Mutations at the interface of a minibinder and a DUF4376 protein

The target is a DUF4376 domain-containing protein from Bacteroidota.

Target sequence: MAENYIQYADGYQKDNIVEQDIAKAISDIQFMDDEHGAFWVSVITDDENVIEVNKDLSLSVIFEEQETKYQAGDWKEVAELYKLLLLEKFDEIALRIN

Starting sequence of the 92-residue minibinder: NKFKKLEDELEEKKDEILNLKISAKELKDAWLKIFKEYGVSKKQIEIAKEFFDSIRGEMEKLTPEDEKLRKHIKRKIEMFIKWLVKNYRLSQ

Here is the predicted structure of the unmutated complex.
């Protein structure tokens, strides 16, 4: 099983997360200011596959050390992208954010 | 400049642990000294100690041959440094 982790906006990290951990992270940042309200999730395979999200719904997607910026439309879309990340569906993410 | 210097000092110790030049305990001790020198808040230091606790086992397993674990540790440390420097800057 591939290892993954989250770094919450308050600086704490958790390994081997599930979708509920993502939902918690999204909920938590709604009560933070825009500058502090960001979190990161990484799924580790042969490389690190990262999605960072800010409170304004801007994303940084880092696959194979290549960064793609993307503006999500809402938090539902963010949650769907993180679900795909946890499922290791990286190509599917890349097609959606192109 | 001050924020760049803090970042650079933390990154230097990251490079040392990733190259197995220091132990997990030595990294923690070095970072704590750096935090005190820059006046990093007690709350941020508490969070850093929990970060060290969360990653200690992985750092202790690191070998020269395990590129996957090295990349994993590198990313975790880099993301934590990014958080710490940002929060330190915002607190000034």
């Amino acid at each position: 099983m591939a290892e993954n982790y989250i770094q919450y906006a308050d600086g704490y990290q958790k390994d081997n997360i599930v979708e509920q951990d993502i939902a918690k992270a999204i909920s938590d940042i709604q009560f933070m200011d825009d500058e502090h309200g960001a979190f990161w999730v990484s799924v580790i395979t042969d490389d690190e596959n990262v999605i960072e999200v800010n409170k304004d719904l801007s994303l940084s997607v880092i696959f194979e050390e290549q960064e793609t910026k993307y503006q999500a439309g809402d938090w539902k879309e963010v949650a769907e992208l993180y679900k795909l990340l946890l499922l290791e569906k990286f190509d599917e993410i890349a097609l959606r954010i192109n | 400049n001050k924020f760049k210097k803090l970042e650079d000092e933390l990154e230097e110790k990251k490079d040392e642990i990733l190259n197995l030049k220091i132990s997990a305990k030595e990294l923690k001790d070095a970072w704590l000294k750096i935090f005190k020198e820059y006046g990093v808040s007690k709350k941020q230091i508490e969070i850093a100690k929990e970060f060290f606790d969360s990653i200690r086992g992985e750092m202790e397993k690191l070998t020269p041959e395990d590129e996957k674990l090295r990349k994993h540790i590198k990313r975790k440390i880099e993301m934590f440094i990014k958080w710490l420097v940002k929060n330190y800057r915002l607190s000034q």

Every structure and every change in binding described here comes from computation, not from measurement.

The first variant carries R75->Y in helix 4 of the binder, where the arginine rests against target E48. After this mutation, the binder is predicted to hold the target about as tightly as the starting design, which remains the working design. The tyrosine keeps the E48 contact and adds a backbone hydrogen bond with target Y5, while binder K71 meets target D47, but these additions bring no evident benefit.

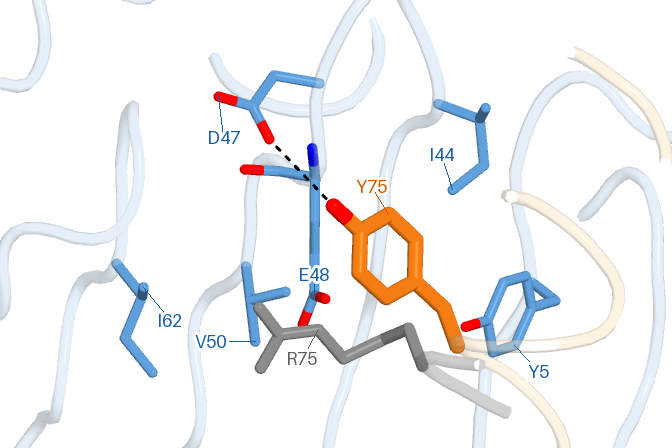
R75->Y near target Y5, D47 and E48, with the old side chain in gray, the new one in orange and target residues in blue. These views use one predicted model apiece and draw its polar contacts as dashes; the text follows the consensus of the predictions, so the two can differ.

K76->D reverses the charge of a helix 4 lysine that lies against target Y5 and forms a salt bridge with target D15. The model says this greatly weakens the interface, and the lysine stays. No reliable bound arrangement emerges, plausibly because the short aspartate loses the packing and sets a negative charge opposite D15.

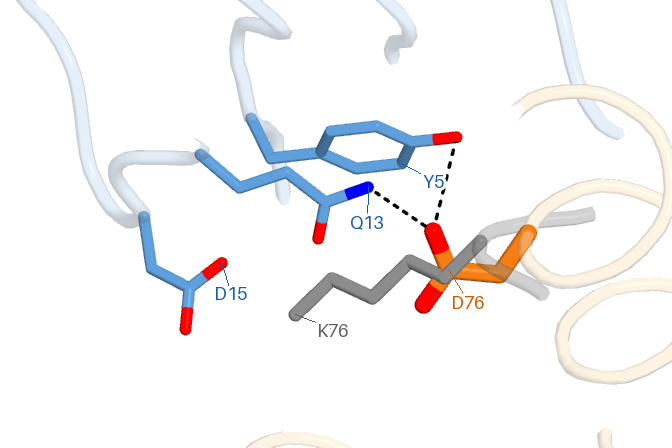
K76->D with target Y5, Q13 and D15.

Farther along helix 4, K86->M replaces a lysine that hydrogen bonds to the backbone of target E35. Engineered into the working design, the mutation loosens predicted binding and is dropped. The methionine finds no lasting contact, although binder R75 gains a salt bridge with target E48. The cost probably arises because a methionine side chain cannot donate the hydrogen bond.

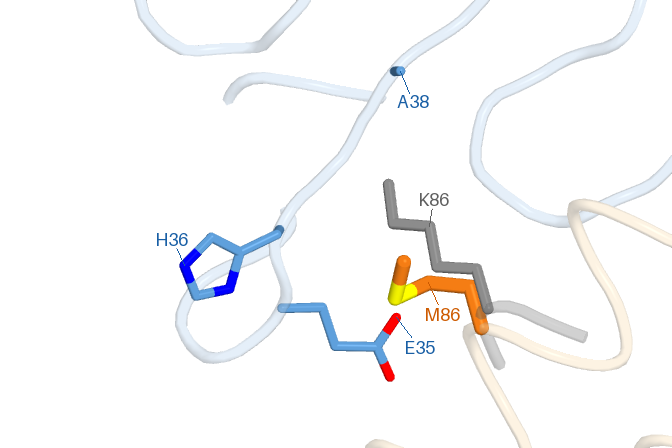
K86->M with target E35, H36 and A38.

W83->N shrinks a helix 4 tryptophan that hydrogen bonds to the backbone of target A9 and covers target D10 and G11. This variant seems, in the prediction, to bind less strongly than the working design, so W83 is retained. Asparagine preserves the hydrogen bond but not the packing, and binder K86 loses its bond to target E35. The broad indole ring therefore appears to matter beyond its role as a donor.

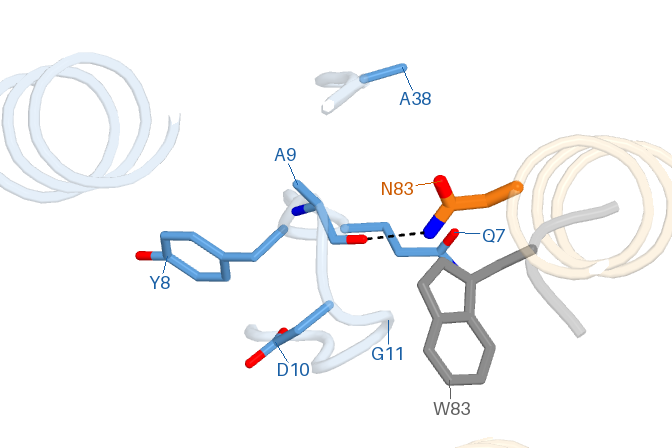
W83->N with target A9, D10 and G11.

M79->V alters a helix 4 residue that touches target W40 and makes a backbone hydrogen bond with target Q7. The variant's modelled engagement with the target intensifies greatly, and it becomes the working design. Valine keeps both interactions and also packs against Q7. A compact, branched side chain may fit against these strand residues better than a long, flexible one, though the change in contacts is modest for so large a gain.

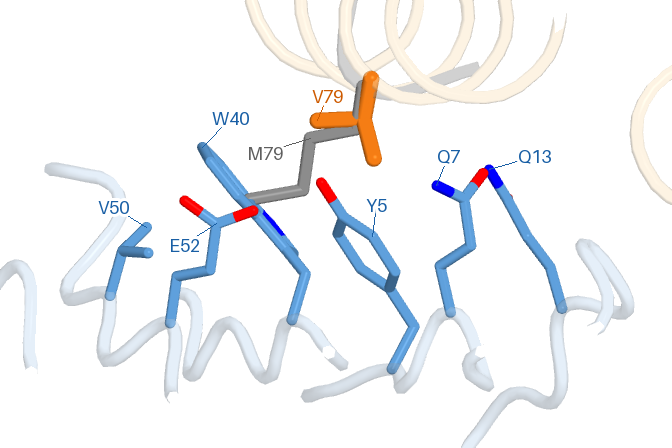
M79->V with target Y5, Q7 and W40.

In helix 3, F51->Y adds a hydroxyl to a ring that leans on target Q13. Introduced into the binder, it severely compromises the predicted affinity, and phenylalanine stays. The tyrosine still leans on Q13, so the contacts do not explain the loss. One possibility is that the site accommodates a polar hydroxyl poorly.

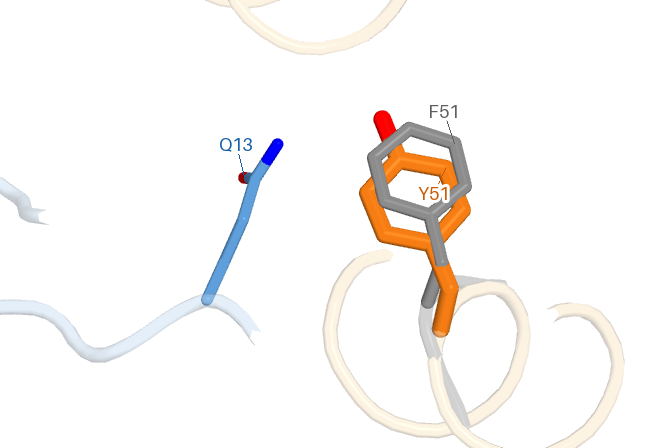
F51->Y with target Q13.

The next variant combines E50->R and E58->P in helix 3, where E50 grazes target Y12 and E58 sits near the like charge of target D15. With both mutations, the binder is expected to hold the target more loosely, and neither is kept. R50 packs against Y12, while P58 has no stable target contact. Proline may disturb the helix enough to outweigh any relief of repulsion, but the two effects cannot be separated.

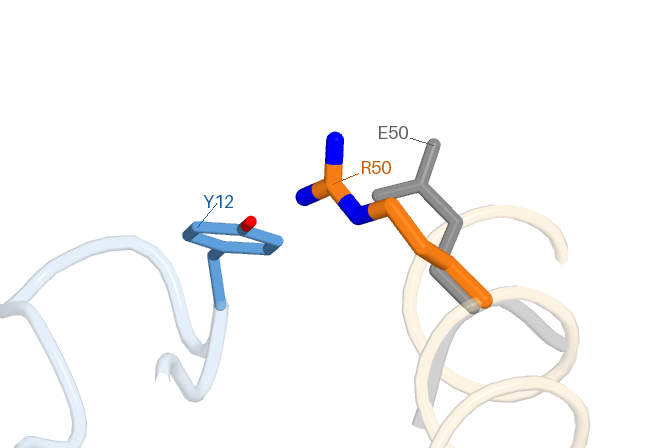
E50->R with target Y12.

K68->P replaces a helix 4 lysine that contacts target M1 and hydrogen bonds to the backbone of target T45. According to the model, the interface becomes much weaker, and the mutation is discarded. The proline makes no steady contact, the binder shifts on the target, and binder L69 and H72 both lose touch with M1. Lacking an amide hydrogen, proline may distort this part of the helix as well as removing the lysine's interactions.

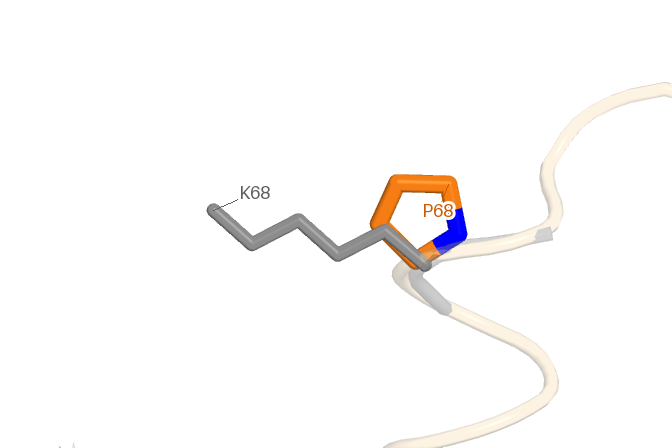
K68->P with the old binder superimposed on the new pose and no target residue near enough to draw.

R75->D and K86->M together replace an arginine lying against target W40 and E48 and the lysine bonded to the target E35 backbone. Built into the working design, the pair sharply loosens computed binding and is rejected. The binder can no longer be placed with confidence. K86->M was already unfavorable alone, and an aspartate facing E48 probably adds repulsion, although its share is not isolated.

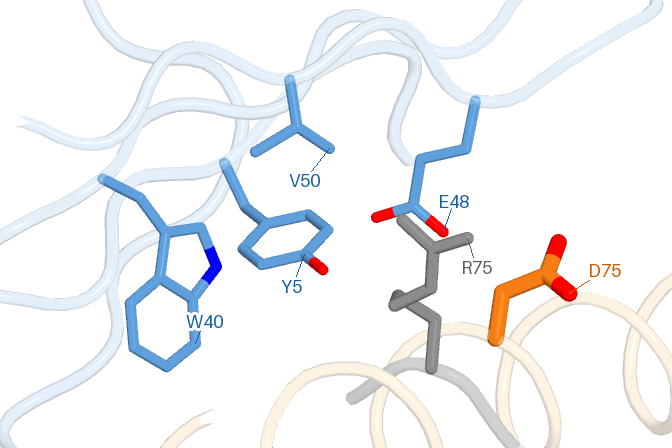
R75->D with target Y5, W40, E48 and V50.

F51->M and F80->I remove two aromatic rings, the first resting on target Q13 and the second, in helix 4, brushing target Q7, G11 and Q13. The modelled variant appears to bind far less strongly, so both phenylalanines remain. M51 contacts G11 instead, and I80 only skims Q7 and Q13. Binder V79 loses its backbone hydrogen bond with Q7, while binder K71 gains a salt bridge with target D47. Either ring, or both, may help seat the helices against the target.

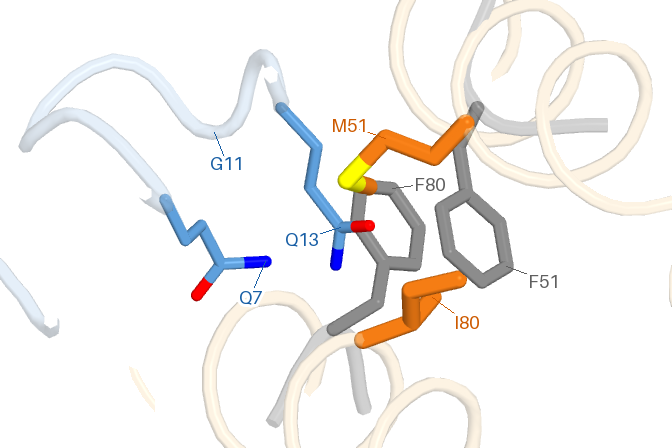
F51->M and F80->I with target Q7, G11 and Q13.

L69->V and K82->R are conservative changes in helix 4, where the leucine touches target M1 and the lysine pairs with target E52. Predicted engagement likely remains steady, and the working design is unchanged. V69 hardly reaches M1, whereas R82 keeps the salt bridge and also lies against target W40. The mutations may each be neutral, or they may offset one another.

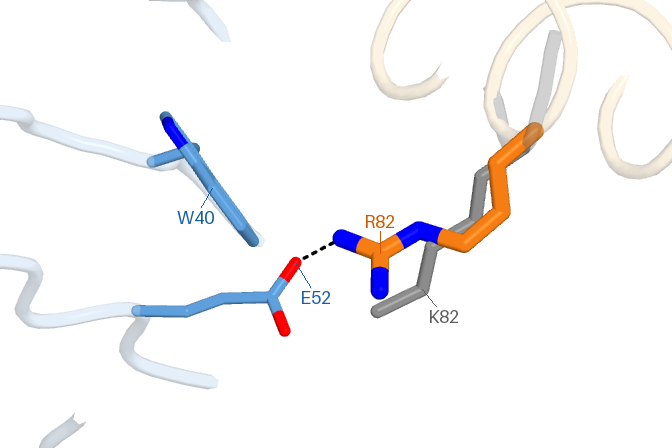
K82->R with target W40 and E52.

R75->Y is now made in the design containing V79, where the arginine contacts target W40 and E48. It gives an improved predicted affinity and joins the working design. The tyrosine retains both contacts and extends to target V50, and binder K71 forms a salt bridge with target D47. The ring plausibly suits this partly hydrophobic surface. Since the same mutation was neutral alongside M79, its value seems to depend on the residue one helical turn away.

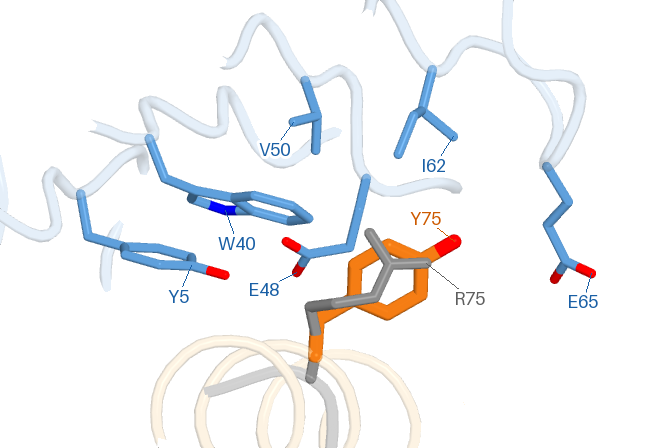
R75->Y with target W40, E48 and V50.

E58->K and H72->F come next. Binder E58 lies near the negative charge of target D15, while H72, in helix 4, touches target M1, Y5 and I44 and hydrogen bonds to target E48. After these mutations, the binder is predicted to grip the target more tightly, and both are carried forward.

K58 only brushes D15, and F72 settles against target E3, D15 and I44. Elsewhere, binder K71 bonds to the target D46 backbone, binder Y75 reaches I44 and binder K76 gains a hydrogen bond to target Q13, while binder K68 and L69 give up their target contacts. Relief of charge repulsion and rearranged packing could both contribute, and neither mutation can be credited alone.

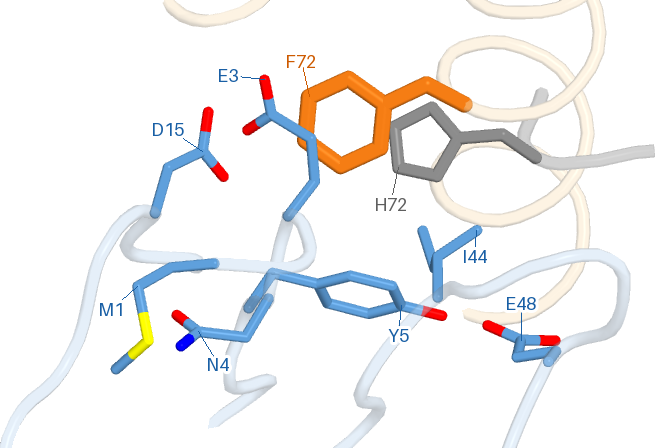
H72->F with target M1, E3, Y5, D15, I44 and E48.

Y75->R restores the original arginine in place of a tyrosine that now rests on target I44 and E48. The model reports a greatly weakened interface, and Y75 stays. Arginine forms a salt bridge with E48 but lacks the I44 contact. Binder K71 also loses its bond to target D46, F72 its contact with target D15, and V79 its contact with target Y5. In this setting, the ring seems to support neighboring interactions in a way that an ion pair does not.

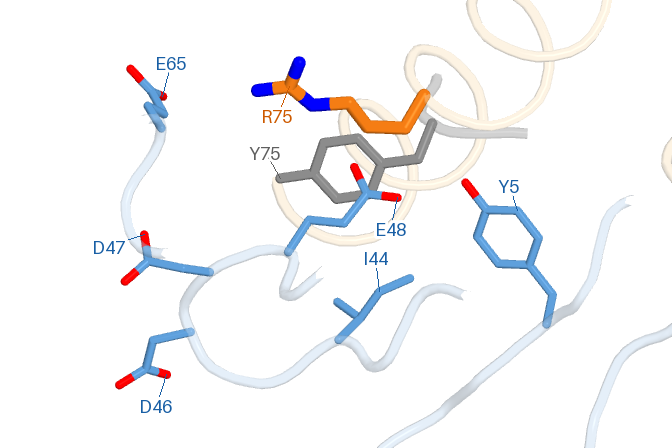
Y75->R with target Y5, I44, D46 and E48.

F72->L puts a smaller, aliphatic side chain where phenylalanine touches target E3, D15 and I44. Placed in the working design, the mutation preserves predicted binding but is not adopted. Leucine keeps only the I44 contact, and binder Y75 gains one with target Y5. An aromatic ring thus appears dispensable at position 72.

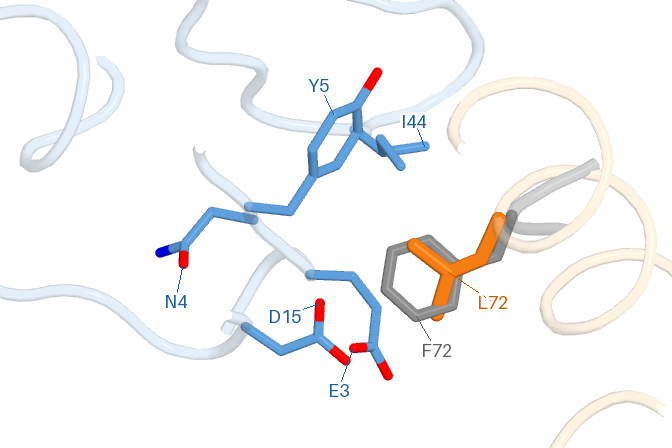
F72->L with target E3, Y5, D15 and I44.

F72->K instead brings a positive charge to the phenylalanine's site against target E3, D15 and I44. The computed variant seems to bind about as strongly as the working design, which keeps F72. Lysine packs against E3 and I44 and forms salt bridges with E3 and D15, perhaps only repaying the cost of drawing these charges out of water. Phenylalanine, leucine and lysine all reach I44, which may explain their similar performance.

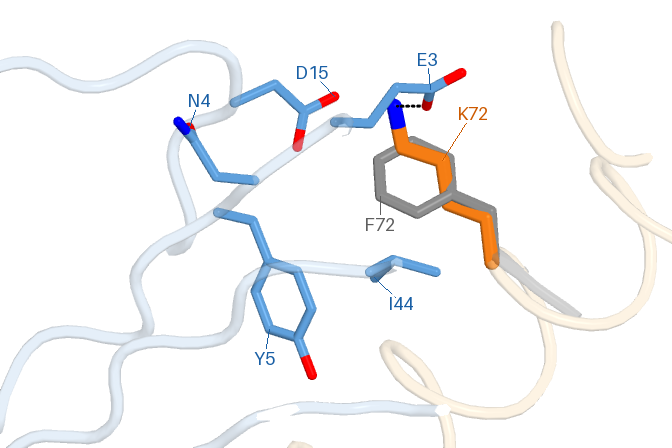
F72->K with target E3, D15 and I44.

K76->E is then paired with F80->M. Binder K76 lies against target Y5 and Q13, hydrogen bonds with Q13 and bridges to target D15, while F80 lightly touches target Q7, G11 and Q13. Modelled engagement fades drastically, and both mutations are set aside. No dependable complex is obtained. Repulsion between glutamate and D15 would agree with the result for K76->D, although F80->M may also contribute.

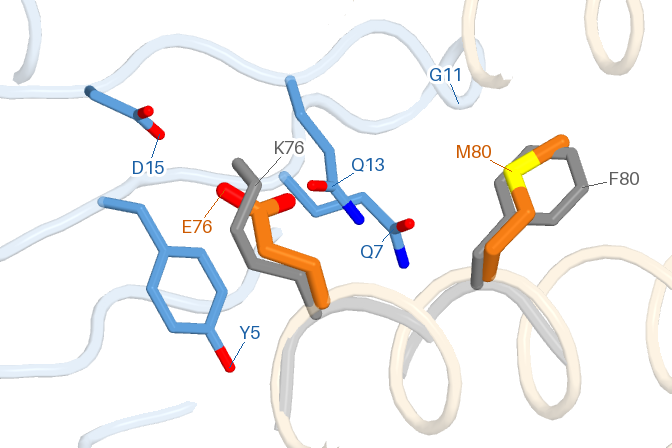
K76->E and F80->M, superimposed on the earlier design's pose, with target Y5, Q7, G11, Q13 and D15.

In helix 3, I47->R replaces an isoleucine that sits against target G11. The expected affinity is conserved, and the working design keeps isoleucine. Arginine maintains the G11 contact and reaches target D10, forming a salt bridge and a hydrogen bond to its backbone. The cost of ordering a long side chain against a loop may cancel what these bonds offer.

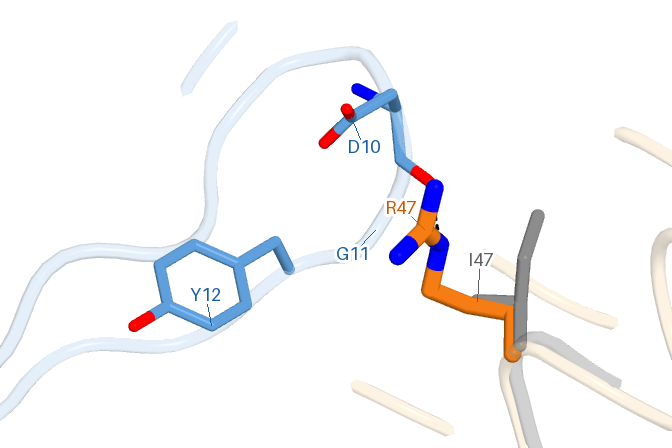
I47->R with target D10, G11 and Y12.

K76->L substitutes an uncharged, hydrophobic residue for the lysine that engages target Y5, Q13 and D15. After this mutation, the binder is predicted to hold on far more loosely, and K76 is retained. The model finds no convincing placement for the variant. Because leucine brings no negative charge, repulsion alone cannot account for the losses at this position, and the lysine's own salt bridge and hydrogen bonding are probably needed.

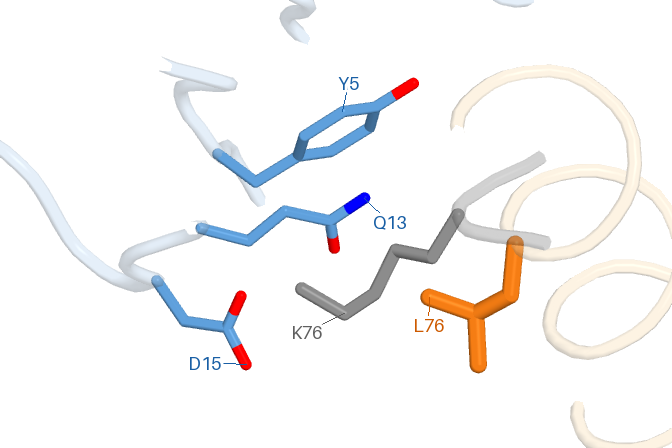
K76->L, superimposed on the earlier design's pose, with target Y5, Q13 and D15.

The best design overall carries E58->K, H72->F, R75->Y and M79->V. It is predicted to bind far better than the starting design, and its interface is modelled with confidence.

Final sequence: NKFKKLEDELEEKKDEILNLKISAKELKDAWLKIFKEYGVSKKQIEIAKEFFDSIRGKMEKLTPEDEKLRKFIKYKIEVFIKWLVKNYRLSQ

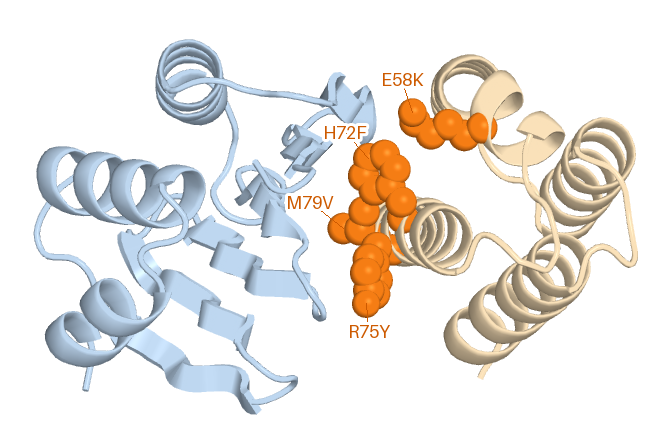
The whole final complex, with the target in pale blue, the binder in pale orange and the side chains that differ from the start as orange spheres.

The predictions favor a binder that lays helix 4 across the target's strands and adjoining acidic loops. The clearest requirement is lysine at position 76, facing target Y5, Q13 and D15. Beside it, they favor a compact valine at 79 against target Y5, Q7 and W40 and, once that valine is present, tyrosine at 75 against target I44 and E48. Tryptophan at 83 over target A9 to G11 and lysine at 86, bonded to the target E35 backbone, extend the interface, while helix 3 supplies phenylalanine at 51 against target Q13.

Other binder positions appear more permissive. Position 72 accepts phenylalanine, leucine or lysine against target I44, position 47 accepts isoleucine or arginine, and either lysine or arginine at 82 pairs with target E52. Lysine at 58 is supported only as part of a double mutation. The predictions argue against an acidic residue or leucine at 76, tyrosine at 51, proline in the contacting helices and, less certainly, aspartate at 75. They also give little reward for extra salt bridges as such, even on this acidic target, favoring well-fitted packing around the lysine at 76.